Q: What is the target?

A: It is an SDR family oxidoreductase from Pseudomonadota.

Q: Here is its sequence: MLYTRIALVTGAARGTGAAIAAGLAKQGAVVAVTDLDGGGAQSVADDINAAGGQARAWTLDVTDVAQCRDVVGDICASLGDLSILVNNAGVRPRHAFDGNDRDDLWRLAMDVNVDGIRHMMLAALPALRRTRGSVINITSITASRASAQSIAYSTSKAAAQMLTQVMALELAADGIRVNAVAPGVIETPMTAPSREDPERRARLLSRIPMNRFGQPGEVVGPVVFLASDMASYMTGCVLAVDGGYLAT

The starting minibinder, 91 residues long, is: GLKPLNEKGKETARRVHTLRIKQADSPAEAREAAVAYRRTFGKEAAKKQFPKIPPEMIASPDFNEERVEEYREIFKAVKEVLESALSALAN

Predicted structure:
Amino acid sequence: MLYTRIALVTGAARGTGAAIAAGLAKQGAVVAVTDLDGGGAQSVADDINAAGGQARAWTLDVTDVAQCRDVVGDICASLGDLSILVNNAGVRPRHAFDGNDRDDLWRLAMDVNVDGIRHMMLAALPALRRTRGSVINITSITASRASAQSIAYSTSKAAAQMLTQVMALELAADGIRVNAVAPGVIETPMTAPSREDPERRARLLSRIPMNRFGQPGEVVGPVVFLASDMASYMTGCVLAVDGGYLAT
Amino acid sequence: GLKPLNEKGKETARRVHTLRIKQADSPAEAREAAVAYRRTFGKEAAKKQFPKIPPEMIASPDFNEERVEEYREIFKAVKEVLESALSALAN
């Protein structure tokens, strides 16, 4: 589905980002696996290559605009112009509104979850213009549905959602599509049986019509779809992958 | 490539990995963040920052079900210590 495409995934050393990178590679893309944790990104690239895909790893801090420019340049020189950008790097700070860490956590969330997307878009834009590429921003259901102790996080994801829509508008003339996937509650297979607080789990599940958490692999299909020509008339879209959470 | 992080990136990594350890929802999440911290800053820095987390838990690639409860208790202890220290610095 994605043969000949070159994809860059941020935050790809673990969780949903690793699953997305593996899924894009399974569909024929050559994947740049990038993360703040370069060793973790290398491990994911190794797993993809062992499974018959094509991947290479880069260390990347999305909050550093100069590094974003330099790393994207190196990826394109090494692999060719990217045509798929997945902005998945993010942090999820929790804090009381007036908590002691409030200002630091606010800044961290805005730097990573919002400016990180902006930096990567600027860095990748020349290549995306040449390839008429597709951008998928990983947001969250908390971009549109408030959650306790998520002041910095929910606000940053709402900003990322609006940024998706404005960039889609601005870049449509270039043939660049910009969309978002908004995951609900996603868990890794390794934590499923050991999720530590049964009462917290029950409260979360009560908000989810499908009565289960999603798996990282269940975010992959929507991302692959949005990256592909099957989504050729989709730009500025926010696609919820949430087990029905936002339907209620 | 896997070039080392510059000083700005090391500060970002410290903040992100520390946050993920402190606010992890599971022992596996805490372990992943601790492993990332160790990769970035080395074994001695990780031991210094998180003295109650056994080094073998951070270094071990073999995570299994029998050790999940052990990690959960260690994680709770580390989280409580960090929260107490941060609360003591309140203005």

Where does it sit?

A: Its opening loop lies along the target strand at A57 to T59. Its first helix crosses target L36, D61 and the loop from V91 to R94, and its second meets target D37. All structures and binding outcomes here are computed predictions, not measurements.

Q: Binder G9 grazes target L36 and D61, and H17 grazes target R14 and D37. In which direction does G9S+H17Y push binding?

A: Upward, by prediction, so this mutant becomes the baseline. S9 hydrogen-bonds to target D61 and Q67, and Y17 to the backbone of target D37, while binder K8 loses its contacts. Either new hydroxyl could be helping.

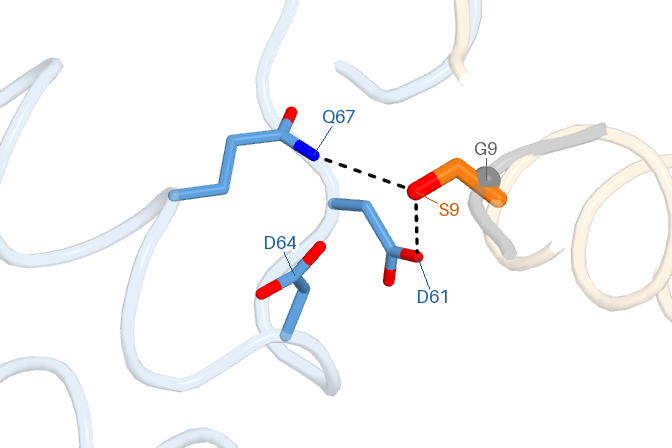
G9S is shown with target D61, D64 and Q67, the old side chain gray, the new one orange and the target residues blue. Throughout, dashed lines are the polar contacts of just the one model drawn; some don't hold up in repeat predictions, and the text doesn't count them.

Q: Binder T12 rests against target D61, while A88, in the fourth helix, has no steady contact. Is T12H+A88Y a gain or a loss?

A: Seemingly neither; it is a predicted wash, and the baseline stays. H12 reaches target L36, D61 and T63, but binder R15 leaves target L108, perhaps an even trade.

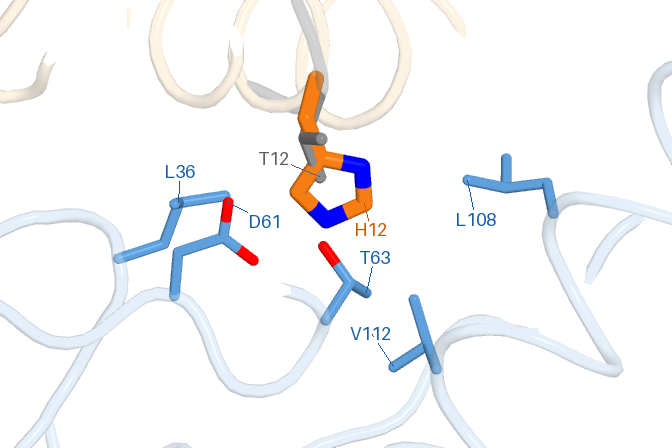
T12H is shown with target L36, D61, T63 and L108.

Q: Binder S9 bonds to target D61 and Q67, and loop residue P51 has no steady partner. Does S9G+P51S undermine the baseline?

A: No, it is predicted to keep pace, though it is not adopted. The serine's bonds vanish, while binder K8 regains target T63 and D64. This hints that H17Y matters more than G9S, provided P51S is inert.

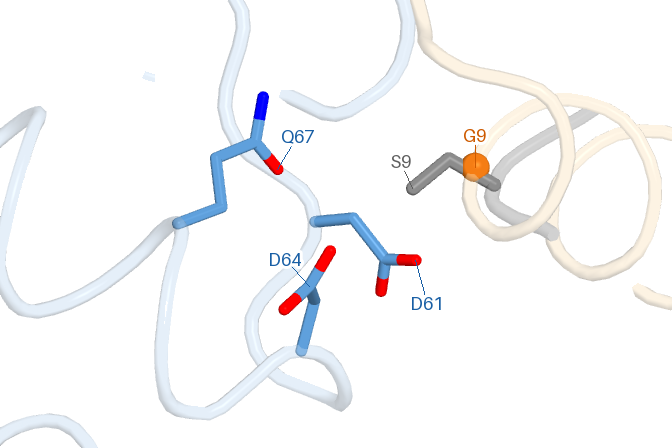
S9G is shown with target D61, D64 and Q67.

Q: Binder A28, in the second helix, lies against target M190. Which way does A28D push binding?

A: Nowhere; predicted binding stays put, as does the baseline. D28 still meets M190, so the spot apparently tolerates a charge.

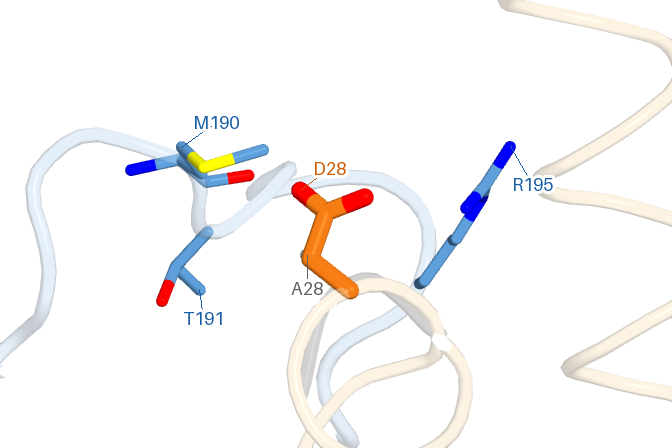
A28D is shown with target M190, T191 and R195.

Q: Binder S87, in the fourth helix, makes no lasting contact. Is S87D a gain or a loss?

A: A wash in the predictions, and it is not kept. D87 also finds no partner, which probably explains why.

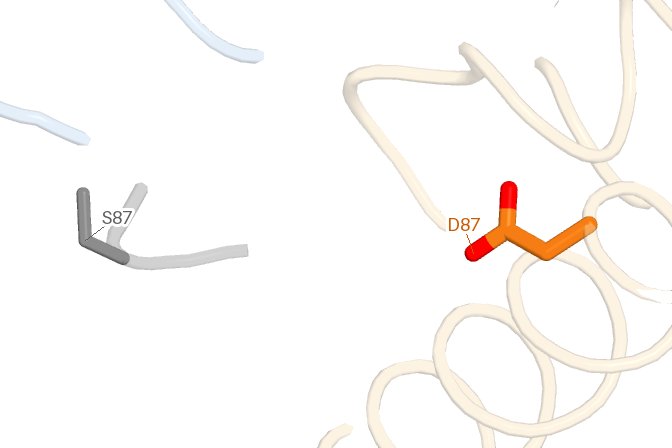
S87D is shown with the old binder laid onto the new pose and no target residue near enough to draw.

Q: Binder N6, in the opening loop, hydrogen-bonds to target D64. Does N6F undermine the baseline?

A: Yes, predicted binding weakens. F6 loses the bond and only brushes target D64 and Q67. A large hydrophobic ring probably suits this polar patch poorly.

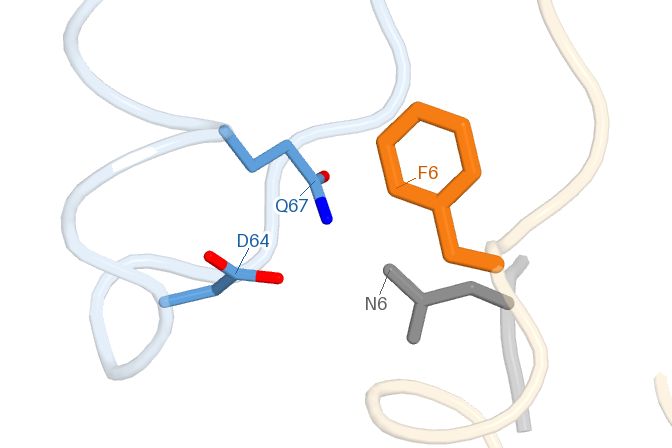
N6F is shown with target D64 and Q67.

Q: Binder A36 sits against target D37, and V68 skims target R195. Where does A36L+V68A take binding?

A: Nowhere, as modelled, so the baseline stands. L36 still meets D37, A68 has no steady contact, and the pose shifts. Binder T12 gains hydrogen bonds to target D61 and T63, while binder L5 and R15 lose contacts, and these changes may cancel.

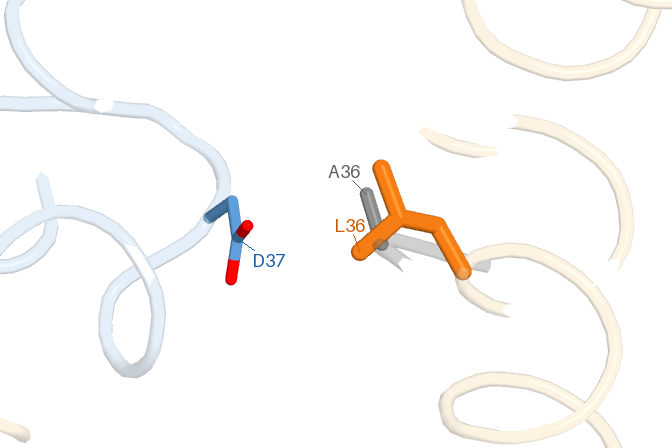
A36L is shown with target D37.

Q: Binder L5 nestles against target L36 and T59, while Q23 lies along target R94 and hydrogen-bonds to it. Is L5I+Q23R a gain or a loss?

A: Seemingly a loss, by prediction. I5 keeps only L36. R23 bonds to the backbone of target R92 but brings positive charge near R92 and R94, and binder D25 loses its salt bridge to R94. Repulsion is plausible, though neither mutation is isolated.

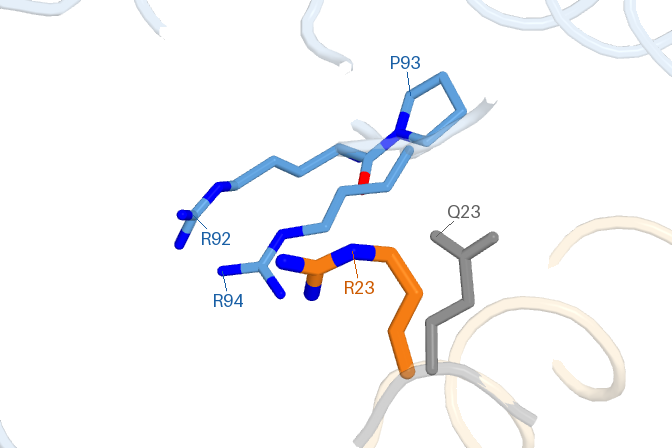
Q23R is shown with target R92, P93 and R94.

Q: Binder N6 still bonds to target D64. Does N6S undermine what the baseline does well?

A: No, it is predicted to build on it, and becomes the new baseline. S6 hardly reaches D64, but binder E32 now meets target R14 and binder F63 meets target M190, while binder K3, S9 and T12 give up some contacts. Serine and phenylalanine both forfeit the bond, so small size may be what lets the binder settle differently.

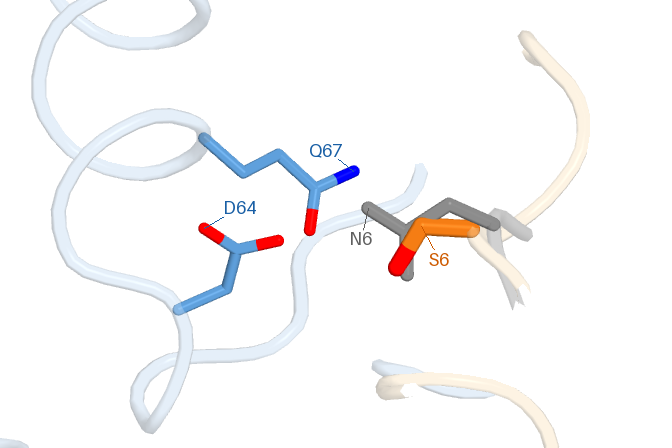
N6S is shown with target D64 and Q67.

Q: Binder R20, in the first helix, presses against target R14 despite their like charges. In which direction does R20W push binding?

A: Downward, in the predictions. W20 still lies against R14, but binder F63 parts from target M190. The bulky ring may disturb the fit more than removing a charge helps.

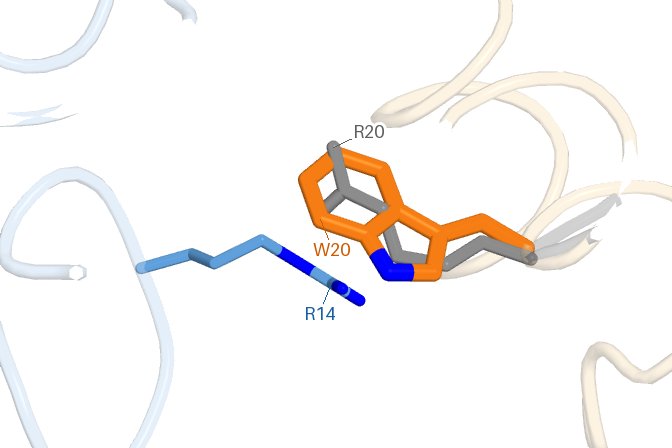
R20W is shown with target R14.

Q: Binder P27, early in the second helix, just grazes target E196. Is P27R a gain or a loss?

A: A predicted loss. R27 finds no steady partner, and binder E32 and F63 lose their packing, although the first helix gains contacts. Proline's rigidity may help position the second helix.

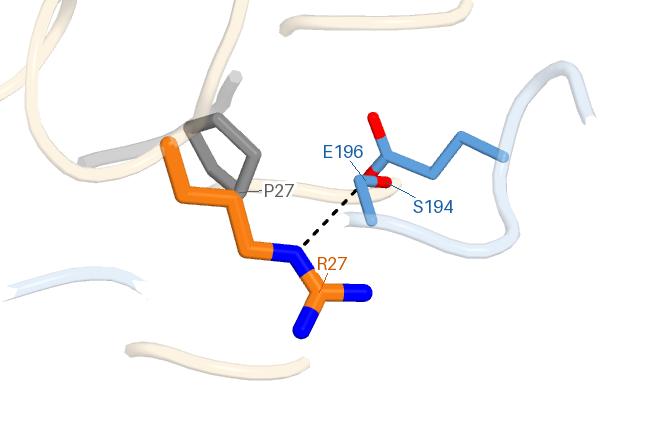
P27R is shown with target S194 and E196.

Q: Binder A28 now only skims target M190, and E32 forms a salt bridge with target R14. Does A28D+E32S undermine the baseline?

A: Yes, computed binding falls. D28 brushes target M190 to A192, and S32 scarcely reaches R14. Since A28D alone is neutral on the earlier baseline, the missing salt bridge is the likelier cause.

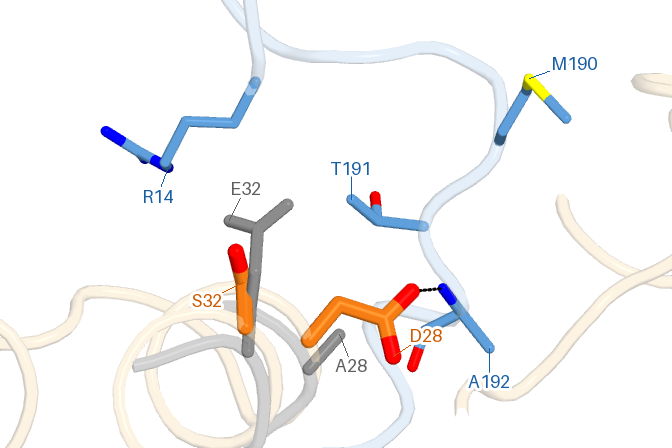
A28D+E32S is shown with target R14, M190, T191 and A192.

Q: Binder G1 shares a backbone hydrogen bond with target T59, and loop residue D25 forms salt bridges with target R92 and R94. Which way does G1Y+D25W push binding?

A: Steeply downward, by prediction. Y1 trades T59 for target R56 and W58, W25 makes only glancing contacts, and binder F63 leaves target M190. Losing the acid beside those arginines is probably costly, but either mutation could contribute.

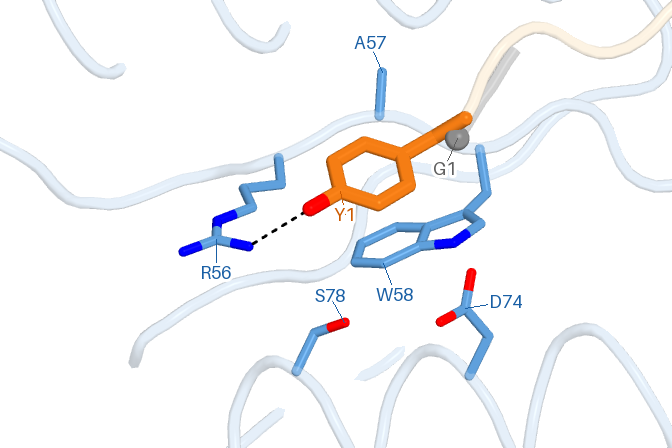
G1Y is shown with target R56, A57 and W58.

Q: Binder S9 hydrogen-bonds to target D61, while E29, in the second helix, has no steady contact. Is S9A+E29K a gain or a loss?

A: A large predicted loss. A9 touches D61 without bonding, and K29 has no partner. Binder D25 loses its bridge to target R94, and binder L5 and E32 lose packing, though K8 and T12 gain bonds. Glycine is tolerated at position 9 on the earlier baseline, so the missing hydroxyl hardly explains the drop. The charge reversal may matter, but it is not isolated.

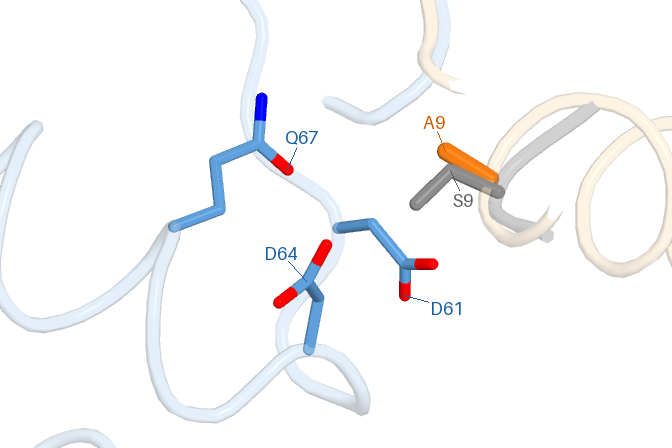
S9A is shown with target D61, D64 and Q67.

Q: Binder R20 still abuts target R14, and terminal N91 grazes target N100. Does R20D+N91L undermine the baseline?

A: Yes, modelled binding drops. D20 forms a salt bridge with R14, and L91 has no steady contact. The pose shifts, however, and the bridges from binder K22 to target D101 and binder E32 to R14 break. The new pairing may cost more than it brings.

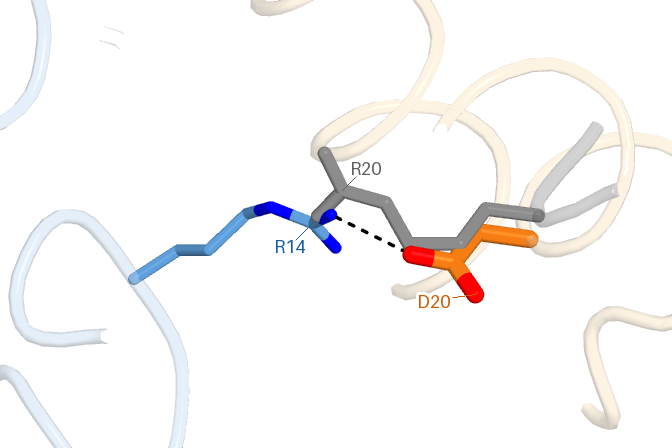
R20D is shown with target R14.

Q: Binder Q23 hydrogen-bonds to target R94, and loop residue F63 rests on target M190. Where does Q23S+F63P take binding?

A: Downward, as computed. S23 only brushes R94, P63 loses M190, and binder E32 no longer packs against target R14. Both replacements may be too short, though their effects cannot be separated.

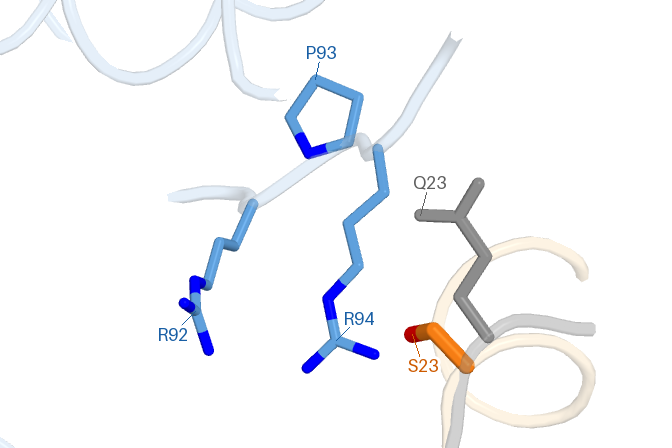
Q23S is shown with target R92, P93 and R94.

Q: Binder K3 skims target T59, and L19, in the first helix, fits against target P93 and L105. Is K3T+L19I a gain or a loss?

A: A loss, the predictions suggest. T3 still skims T59, and I19 adds target V91, but binder V16 moves from V91 to target L108 and binder E32 loses packing. Isoleucine's branching near the backbone may nudge the helix, though the contacts give no clear answer.

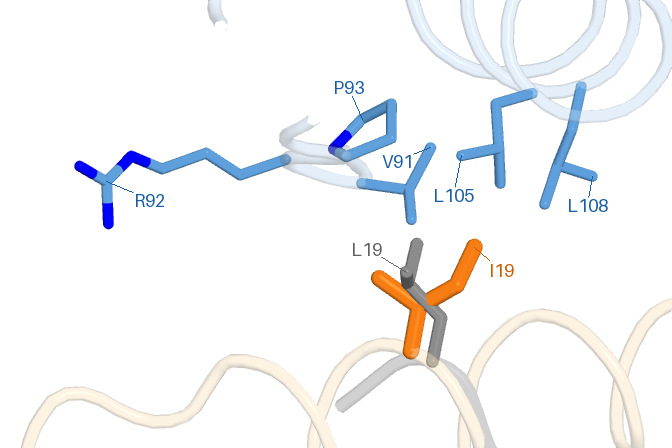
L19I is shown with target V91, P93, L105 and L108.

Q: Which design comes out best overall?

A: The one carrying N6S+G9S+H17Y, which is predicted to bind far better than the start, with a confidently modelled interface. Its sequence is: GLKPLSEKSKETARRVYTLRIKQADSPAEAREAAVAYRRTFGKEAAKKQFPKIPPEMIASPDFNEERVEEYREIFKAVKEVLESALSALAN

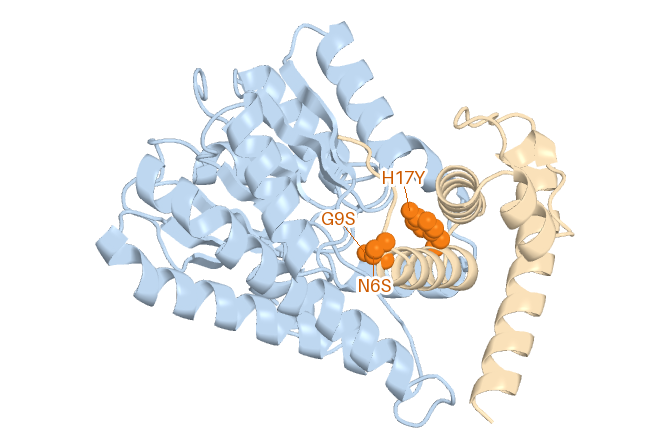
The whole final complex is shown with the target pale blue, the binder pale orange and the side chains of N6S+G9S+H17Y as orange spheres.

Q: What does this target want from a binder?

A: The predictions favor hydrophobic packing flanked by complementary charges. Binder L2 lies against target A57 and W58, beside the backbone bond from binder G1 to target T59. Binder L5, A13 and V16 cover target L36, L19 fits target P93 and L105, and F63 meets target M190.

They favor acids at binder positions 25 and 32, facing target R92, R94 and R14, and glutamine at 23 to bond with R94. Binder K22 and R39 pair with target D101 and D37. Serine is preferred at binder position 6, and S9 and Y17 help as a pair, although Y17 is not among the final steady contacts.

They disfavor bulky rings at binder positions 6 and 20 and arginine in place of P27. Less certainly, because those mutations come in pairs, they disfavor positive charge at 23 or 29, isoleucine at 19, aspartate at 20, and removing the acid at 25 or 32.